Reading mutations in a minibinder against MoaE

The target is molybdenum cofactor biosynthesis protein MoaE from Cyanobacteriota.

Target sequence: MSTAIRLPEHPFDPLAVLSDWGRNDAGQAQFIGRVRGTGVDGAPLRGLWLEQYPAMTKAVLRTLCREELTRHGACAALVWHRVGALAVGETIVLVATAADGRGQALASCQAILESLKQRAPFWKKELGHTSERWVSGNRPYGMKVAAPSAESKISG

Starting binder sequence: MEYYQRKLDELAARFRRILKQLIELEKLGDPDVTAFAWEVLKEFMRLFNEITMEEDKPNDSVAELDRQVKEAQEFLSRARAILNEYKEKHGVN

Structure prediction before any mutation:
């Protein structure tokens, strides 16, 4: 199984990345995420700031990709995730998976996306026209197995 | 609301400075420094994310937000102290 991980600081074309990846497996799935024009509070945005630390982030992404490929019986994963300043409409993330079957490709792609939300060490700041705002990393799947009911219950 | 966003800005700036110094120190090849850098990254991201998630709730608790910010501040203070110990161990200024 293989993984291709990149954290570009500049805009990229996800279709060109997929073409260059050049997989010919029987099944392939992909997801492209883009910067929304409105923030979590509904206010218009100029963009996002995505901060992270490349060497450590790549290692986390490689690990979670390998885990999900193994779990779902898929062959390869590609993750390109932007860092730095992004304008509205720019591609944030491309996740692609390749497998022998449709089911393995789709399931692993979805699972990698959910693991990204929960485990990838990045911070998101919404860039508004008059202010900037750190926003939730958004972790709905995090603790399903031993699920404490509320995140506001903090063990000290 | 702007109060907690300003606290998050301050926490992020402190963390950025600590992690940058840890990454430079990691180049010396001490595996204990590498393990510590990973611990700092993982734990800070957990603490930071908890604050942003609590702030987004419709019925957020000021007391819980204050506690979470304090916990993150104390973690960064401990992380700074340990970083300084590694710098002394390796003769770095």
């Amino acid at each position: 199984m293989s993984t291709a991980i990149r954290l570009p600081e500049h805009p990229f074309d996800p279709l060109a990345v997929l073409s260059d990846w050049g997989r010919n497996d029987a099944g392939q799935a992909q997801f492209i995420g883009r910067v929304r024009g409105t923030g979590v509070d509904g206010a218009p945005l100029r963009g996002l700031w995505l901060e992270q630390y490349p060497a450590m982030t790549k290692a986390v992404l490689r690990t979670l990709c390998r885990e999900e490929l193994t779990r779902h019986g898929a062959c390869a994963a590609l993750v390109w995730h932007r860092v730095g300043a992004l304008a509205v409409g720019e591609t944030i993330v491309l996740v692609a998976t390749a497998a022998d079957g449709r089911g393995q490709a789709l399931a692993s792609c979805q699972a990698i996306l959910e693991s990204l939300k929960q485990r990838a060490p990045f911070w998101k700041k919404e860039l508004g026209h008059t202010s900037e705002r750190w926003v939730s990393g958004n972790r709905p799947y995090g603790m399903k197995v031993a699920a404490p009911s509320a995140e506001s219950k903090i063990s000290g | 609301m702007e109060y907690y966003q300003r606290k998050l800005d301050e926490l992020a700036a402190r963390f950025r400075r600590i992690l940058k110094q840890l990454i430079e120190l990691e180049k010396l090849g001490d595996p204990d420094v590498t393990a510590f850098a990973w611990e700092v990254l993982k734990e800070f991201m957990r603490l930071f994310n908890e604050i942003t998630m609590e702030e987004d709730k419709p019925n957020d608790s000021v007391a819980e937000l204050d506690r979470q910010v304090k916990e993150a501040q104390e973690f960064l203070s401990r992380a700074r102290a340990i970083l300084n110990e590694y710098k002394e161990k390796h003769g770095v200024n």

Every structure here, and every gain, loss or lack of change, is computed rather than measured.

Does T52F/D56E improve recognition of the target? In the starting binder, our first template, helix 2 rests Thr52 against the target's Val135 and Ser136, while Asp56 forms a salt bridge with target Arg133.

Result: No, predicted recognition worsens, and the template is kept. The variant has no reliable pose, so contacts cannot show which mutation is responsible.

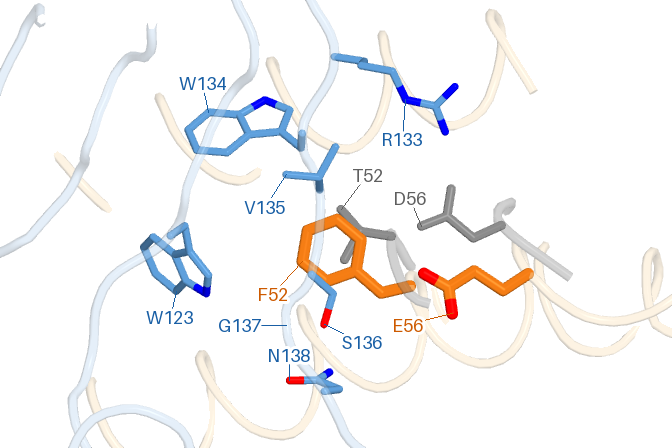
T52F/D56E near target Arg133, Val135 and Ser136, with old side chains gray, new ones orange and target residues blue. Only one of the repeated predictions is pictured each time, with dashes for its possible hydrogen bonds; the discussion ignores those that don't recur across predictions.

If the template acquires F15G/R16A, which way would binding move? On helix 1, Phe15 lies against target Tyr53 and Trp123, and Arg16 pairs with target Glu51.

Result: Sharply downward, the prediction says, and no dependable pose emerges. Removing an aromatic contact and a salt bridge together is probably costly, and glycine may also loosen the helix.

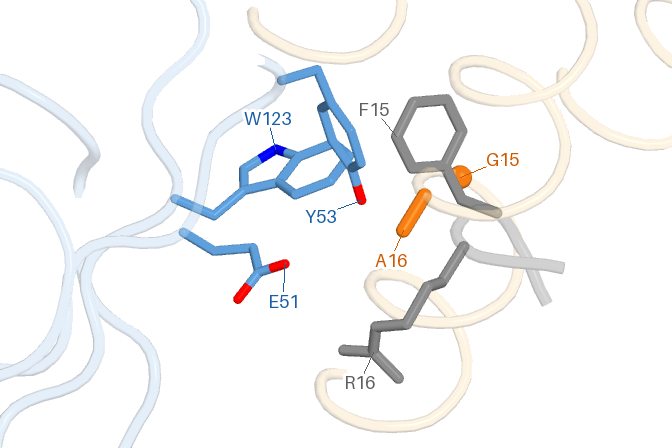
F15G/R16A beside target Glu51, Tyr53 and Trp123.

Would you expect M53Q to destabilise the complex? Met53, on the binder's helix 2, only grazes target Ser136.

Result: No, predicted stability stays about the same, and the template stands. Gln53 makes no lasting contact and binder Thr52 loses its packing on target Ser136, which suggests that these contacts contribute little.

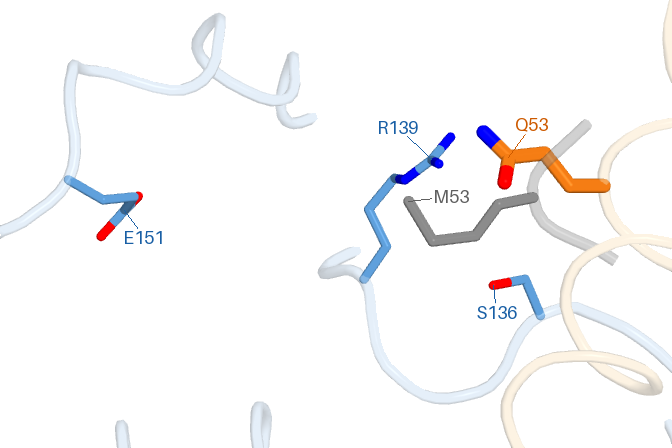
M53Q with target Ser136, Arg139 and Glu151.

Does A12M/E55I confer better recognition? Ala12 on helix 1 touches target Trp134, while Glu55 on helix 2 has no consistent partner.

Result: Yes, predicted recognition improves greatly, and this variant becomes the template. Met12 reaches target Glu51 and Trp123 as well as Trp134, whereas Ile55 just brushes target Arg133. The long, flexible methionine plausibly fills space that alanine leaves empty, though neither mutation is tested alone.

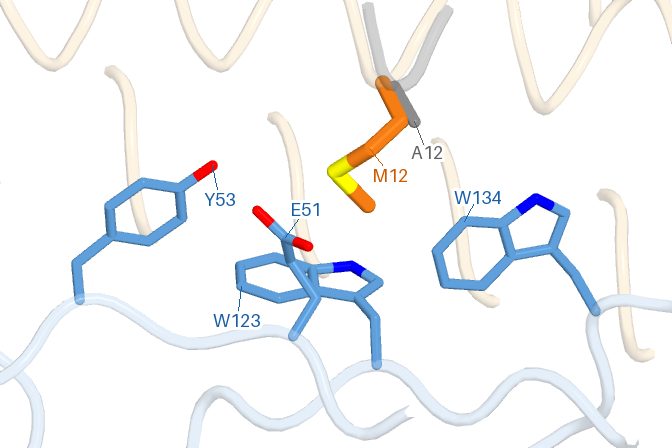
A12M among target Glu51, Trp123 and Trp134.

Suppose the template takes on Q5Y/W38I: where would binding go? Gln5 on helix 1 packs against target Arg133 and Trp134 and hydrogen-bonds to the latter's backbone. Trp38 on helix 2 covers target Met56, Ala59 and Val60.

Result: Far downward, as modelled. Tyr5 keeps only Arg133, Ile38 hardly reaches Met56, and binder Asp56 loses its salt bridge. Both the missing hydrogen bond and the uncovered nonpolar patch could contribute.

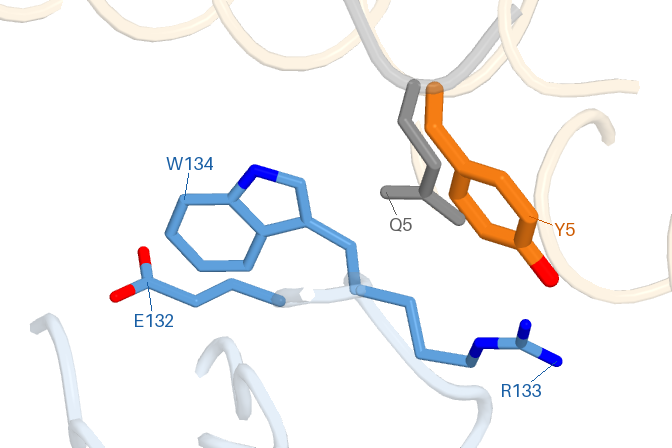
Q5Y next to target Glu132, Arg133 and Trp134.

Is F48V likely to destabilise the complex? Phe48, on helix 2, sits against the target's Trp123 and Trp134.

Result: Yes, the complex is predicted to be less stable. Val48 touches only Trp123, and the binder shifts, bringing its Arg16 onto target Tyr53. Valine seems too short to span both tryptophans, and the new contact apparently fails to compensate.

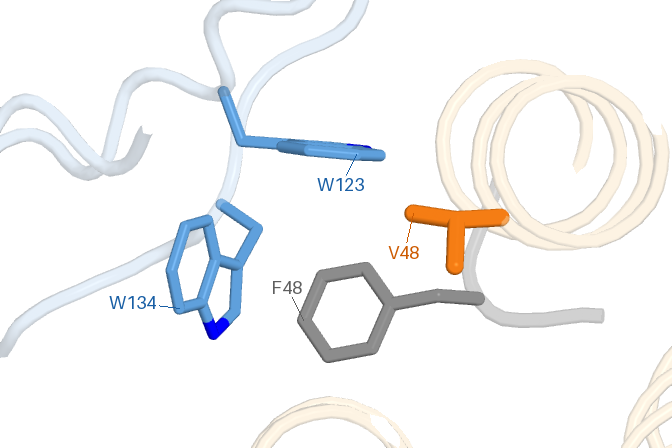
F48V beside target Trp123 and Trp134.

Does Q5W/F48W improve recognition? Binder Gln5 supplies the hydrogen bond to the backbone of target Trp134, and binder Phe48 bridges that residue and target Trp123.

Result: No, predicted recognition is much worse. Both new tryptophans pack on the same partners as before, but the hydrogen bond is gone, the pose moves, and binder Thr52 leaves target Trp134 and Val135. The extra bulk may disturb an already close fit.

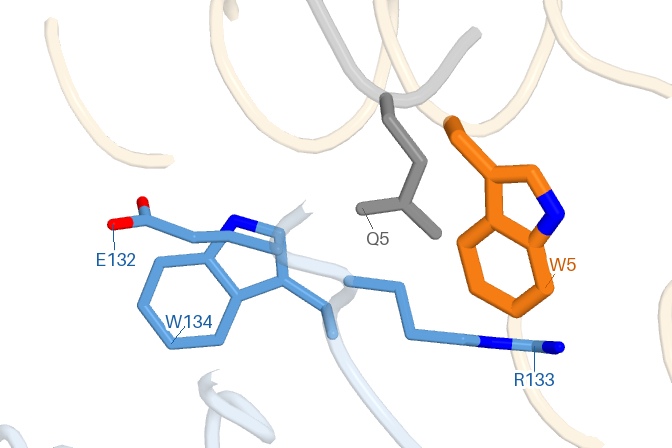
Q5W with target Glu132, Arg133 and Trp134.

With D9Y/T52F added to the template, which direction would binding take? Asp9 on helix 1 forms a salt bridge with target Lys125 and a hydrogen bond to target Trp134. Binder Thr52 lies along target Trp134, Val135 and Ser136.

Result: Steeply downward in the prediction, with no trustworthy pose. Tyrosine cannot replace the aspartate's charge, and phenylalanine may crowd its site. Both variants carrying T52F lack a clear pose, but each includes another mutation.

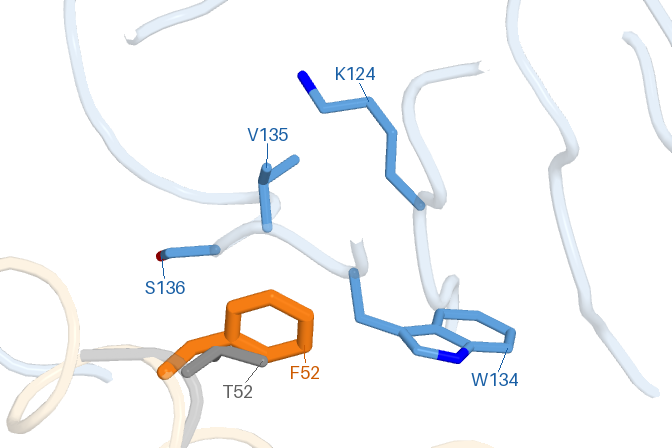
T52F laid onto the template's pose, near target Trp134, Val135 and Ser136.

Would you expect R16V/F48L to destabilise the complex? Binder Arg16 packs against target Glu51 and pairs with its charge, while binder Phe48 contacts target Trp123 and Trp134.

Result: Yes, a large loss of stability is predicted, and the binder cannot be placed with confidence. Giving up a salt bridge and an aromatic ring at once is a plausible cause.

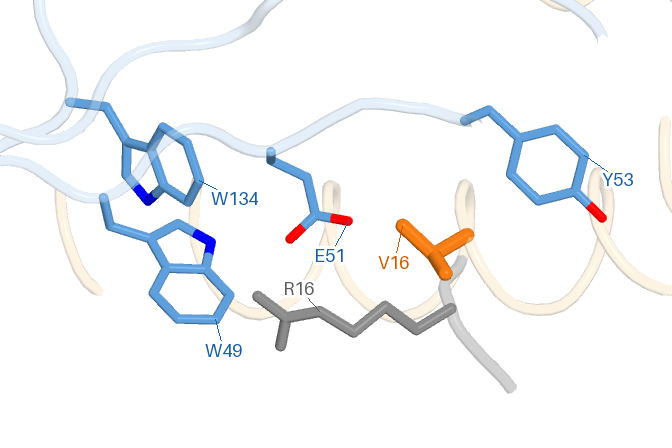
R16V near target Trp49, Glu51 and Tyr53.

Does R46L confer improved recognition? Arg46, on the binder's helix 2, has no persistent contact with the target.

Result: No, predicted recognition is essentially unaffected, so the mutation is not kept. Leu46 skims target Gly142 in a shifted pose, binder Trp38 meets target Pro148, and binder Asp56 hydrogen-bonds to target Ser136. These added contacts bring no evident benefit.

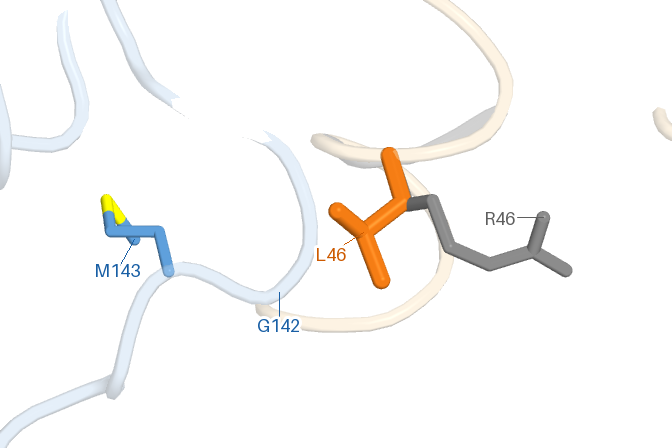
R46L near target Gly142 and Met143, with the old binder laid onto the new pose.

If the template acquires R16E alone, how would binding move? Binder Arg16 is the salt-bridge partner of target Glu51.

Result: Downward, by prediction. Glu16 touches target Tyr53 but places its negative charge close to Glu51, so repulsion probably replaces attraction. The pose changes and binder Phe36, Phe75 and Ile82 meet target Ile154, without making up the loss.

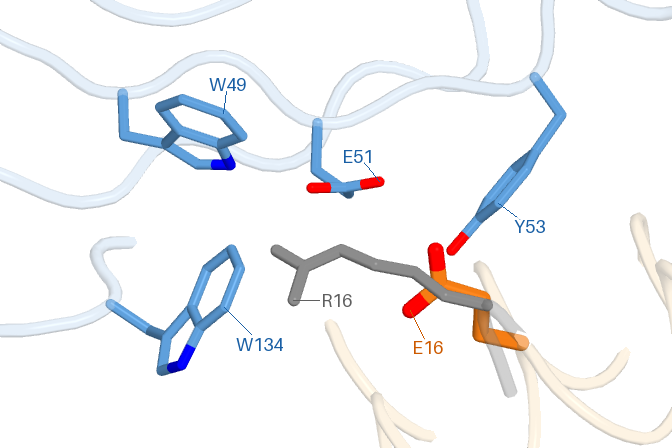
R16E near target Trp49, Glu51 and Tyr53.

Does K42F help the binder recognise its target? Lys42, on helix 2, makes no regular contact across the interface.

Result: Yes, predicted recognition improves, and this is the new template. The pose adjusts, with Phe42 against target Val60 and Met143. Sitting one turn from binder Trp38, the ring likely extends the same nonpolar contact surface.

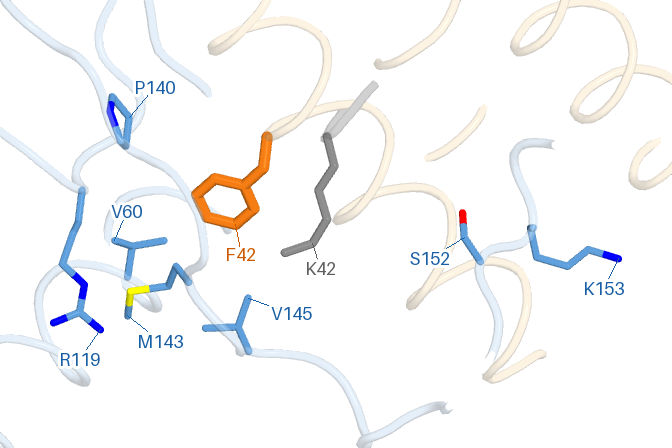
K42F with target Val60, Met143 and Val145.

Would F48I/N49E destabilise the complex? On helix 2, Phe48 spans target Trp123 and Trp134, and Asn49 hydrogen-bonds to the backbone of target Asn138.

Result: No, computed stability is about level, and the template is unchanged. Ile48 keeps only Trp123, and binder Gln5 stops packing on Trp134. Glu49, however, hydrogen-bonds to target Ser136 and the backbone of Gly137, Asn138 and Arg139, and binder Ile23 gains target Tyr53. Given the F48V result, these gains may be offsetting a loss at position 48.

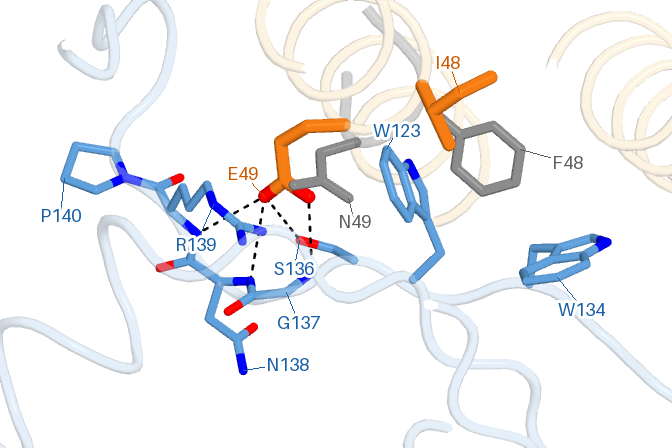
F48I/N49E beside target Trp123, Trp134 and the loop from Ser136 to Pro140.

Imagine the template with F15Y/E39R: which way would binding move? Binder Phe15 contacts target Tyr53 and Trp123. Glu39 on helix 2 touches target Ser152 and Ile154, and hydrogen-bonds to Ser152 and the backbone of Lys153.

Result: A long way down, as computed. Tyr15 loses Tyr53, Arg39 finds no stable partner, and binder Ile23 trades target Met56 for Tyr53. The added hydroxyl may fit poorly, or the charge reversal may do the damage by breaking hydrogen bonds.

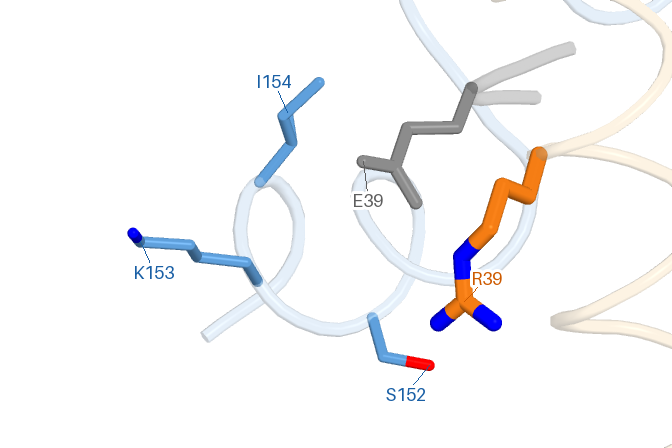
E39R near target Ser152, Lys153 and Ile154.

Would you expect F44L/M45I to make the complex less stable? On helix 2, Phe44 leans on target Trp123, and Met45 on target Pro121 and Trp123.

Result: Yes, the modelled complex is destabilised. Ile45 retains both partners, but Leu44 scarcely meets Trp123, and binder Ile23 loses target Met56. Poorer packing around Trp123 is a reasonable explanation, although the two mutations are not separated.

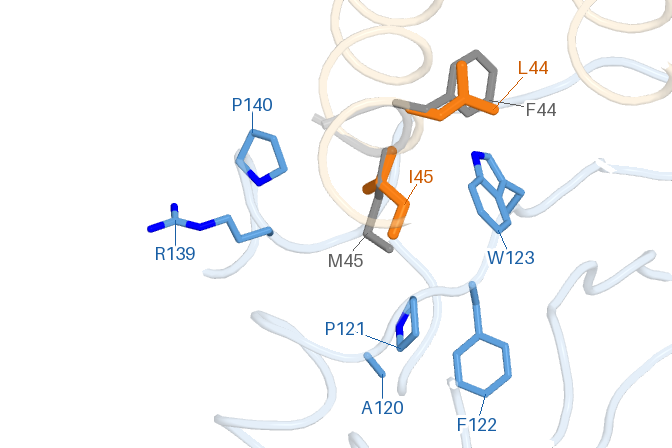
F44L/M45I by target Pro121, Phe122 and Trp123.

Does L19M/M45K improve recognition? Leu19 on helix 1 packs against target Tyr53 and Met56, and binder Met45 against target Pro121 and Trp123.

Result: Yes, recognition is predicted to improve, and the variant takes over as template. Both new residues keep those partners, and Lys45 adds a hydrogen bond to the backbone of target Phe122. Binder Ile23 and Leu41 gain Tyr53, with Ile23 leaving Met56. Lysine can pack with its carbon chain while bonding through its tip, and methionine may ease packing around Tyr53, so either could help.

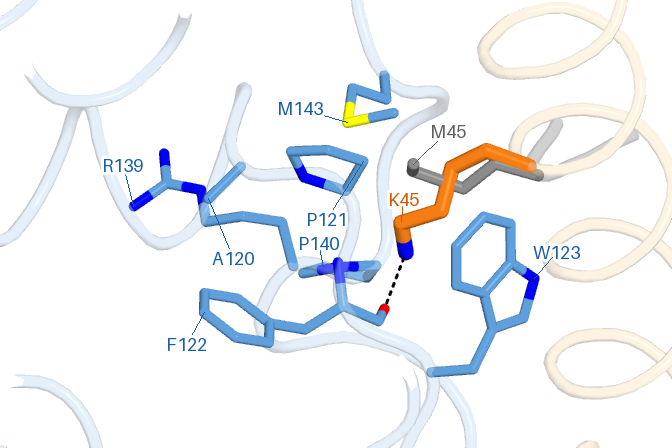
M45K by target Pro121, Phe122 and Trp123.

If this template acquires Q5W/F15M, where would binding head? Binder Gln5 touches target Arg133 and Trp134 and bonds to the latter's backbone, while binder Phe15 contacts target Tyr53 and Trp123.

Result: Downward is the prediction, so the template stays. Trp5 preserves the packing without the hydrogen bond, and Met15 reaches only Tyr53. Either loss could account for the decline.

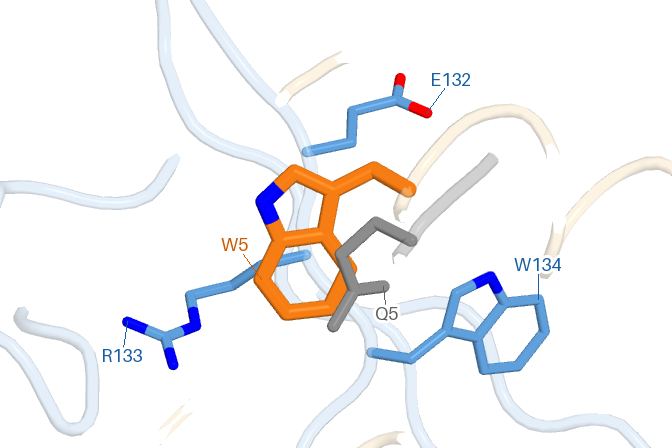
Q5W alongside target Glu132, Arg133 and Trp134.

Should A37T/F42W destabilise the complex? On helix 2, Ala37 is only just in contact with target Met56, and Phe42 now lies against target Val60, Val145 and Ala147.

Result: No, the complex is predicted to be stabilised, and both mutations are kept. Thr37 packs against Met56, while Trp42 holds Val60 and exchanges the other partners for target Pro121. Together, the larger side chains probably cover this nonpolar patch more fully.

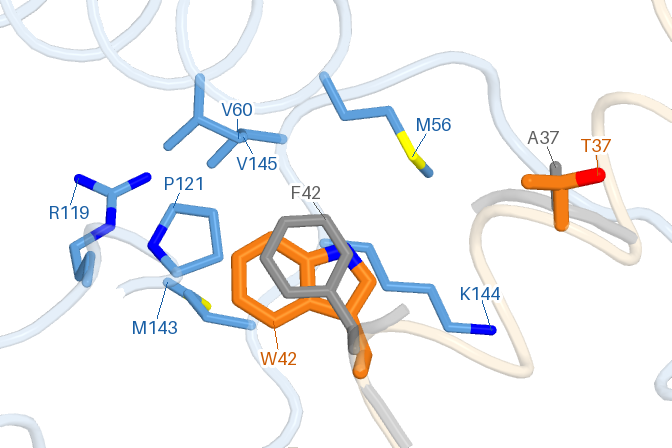
A37T/F42W with target Met56, Val60 and Pro121.

That variant is the best overall. It carries A12M/L19M/A37T/K42W/M45K/E55I, has a confidently modelled interface, and is predicted to bind far better than the start.

Final binder sequence: MEYYQRKLDELMARFRRIMKQLIELEKLGDPDVTAFTWEVLWEFKRLFNEITMEIDKPNDSVAELDRQVKEAQEFLSRARAILNEYKEKHGVN

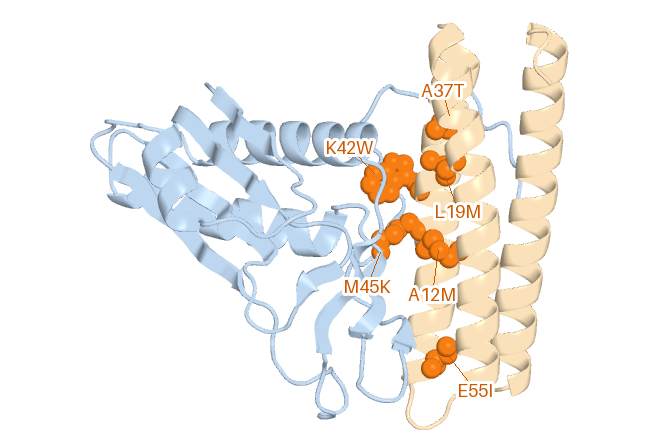
The whole final complex, with the target pale blue, the binder pale orange and side chains that differ from the start as orange spheres.

The predictions favor a binder that surrounds the target's Trp123 and Trp134 with nonpolar side chains: methionine at binder position 12 and phenylalanine at 15, 44 and 48. The neighbouring target patch of Tyr53, Met56, Val60 and Pro121 suits broad coverage by binder Met19, Thr37, Trp38 and Leu41, with an aromatic ring at 42. Binder Lys45 packs between the two patches, though its hydrogen bond is absent from the final model. Of the gains, only that of K42F is traced to a single mutation.

Around this core, the predictions favor keeping the polar pairs: binder Gln5 with the backbone of target Trp134, binder Asp9 with target Lys125, binder Arg16 with target Glu51, and binder Asp56 with target Arg133. They argue against a negative charge at binder position 16 and against shrinking 48 without compensation. On the evidence of paired mutations, they also disfavor aromatic rings at 5, 9 or 52, smaller side chains at 38 or 44, and replacing the binder's Phe15.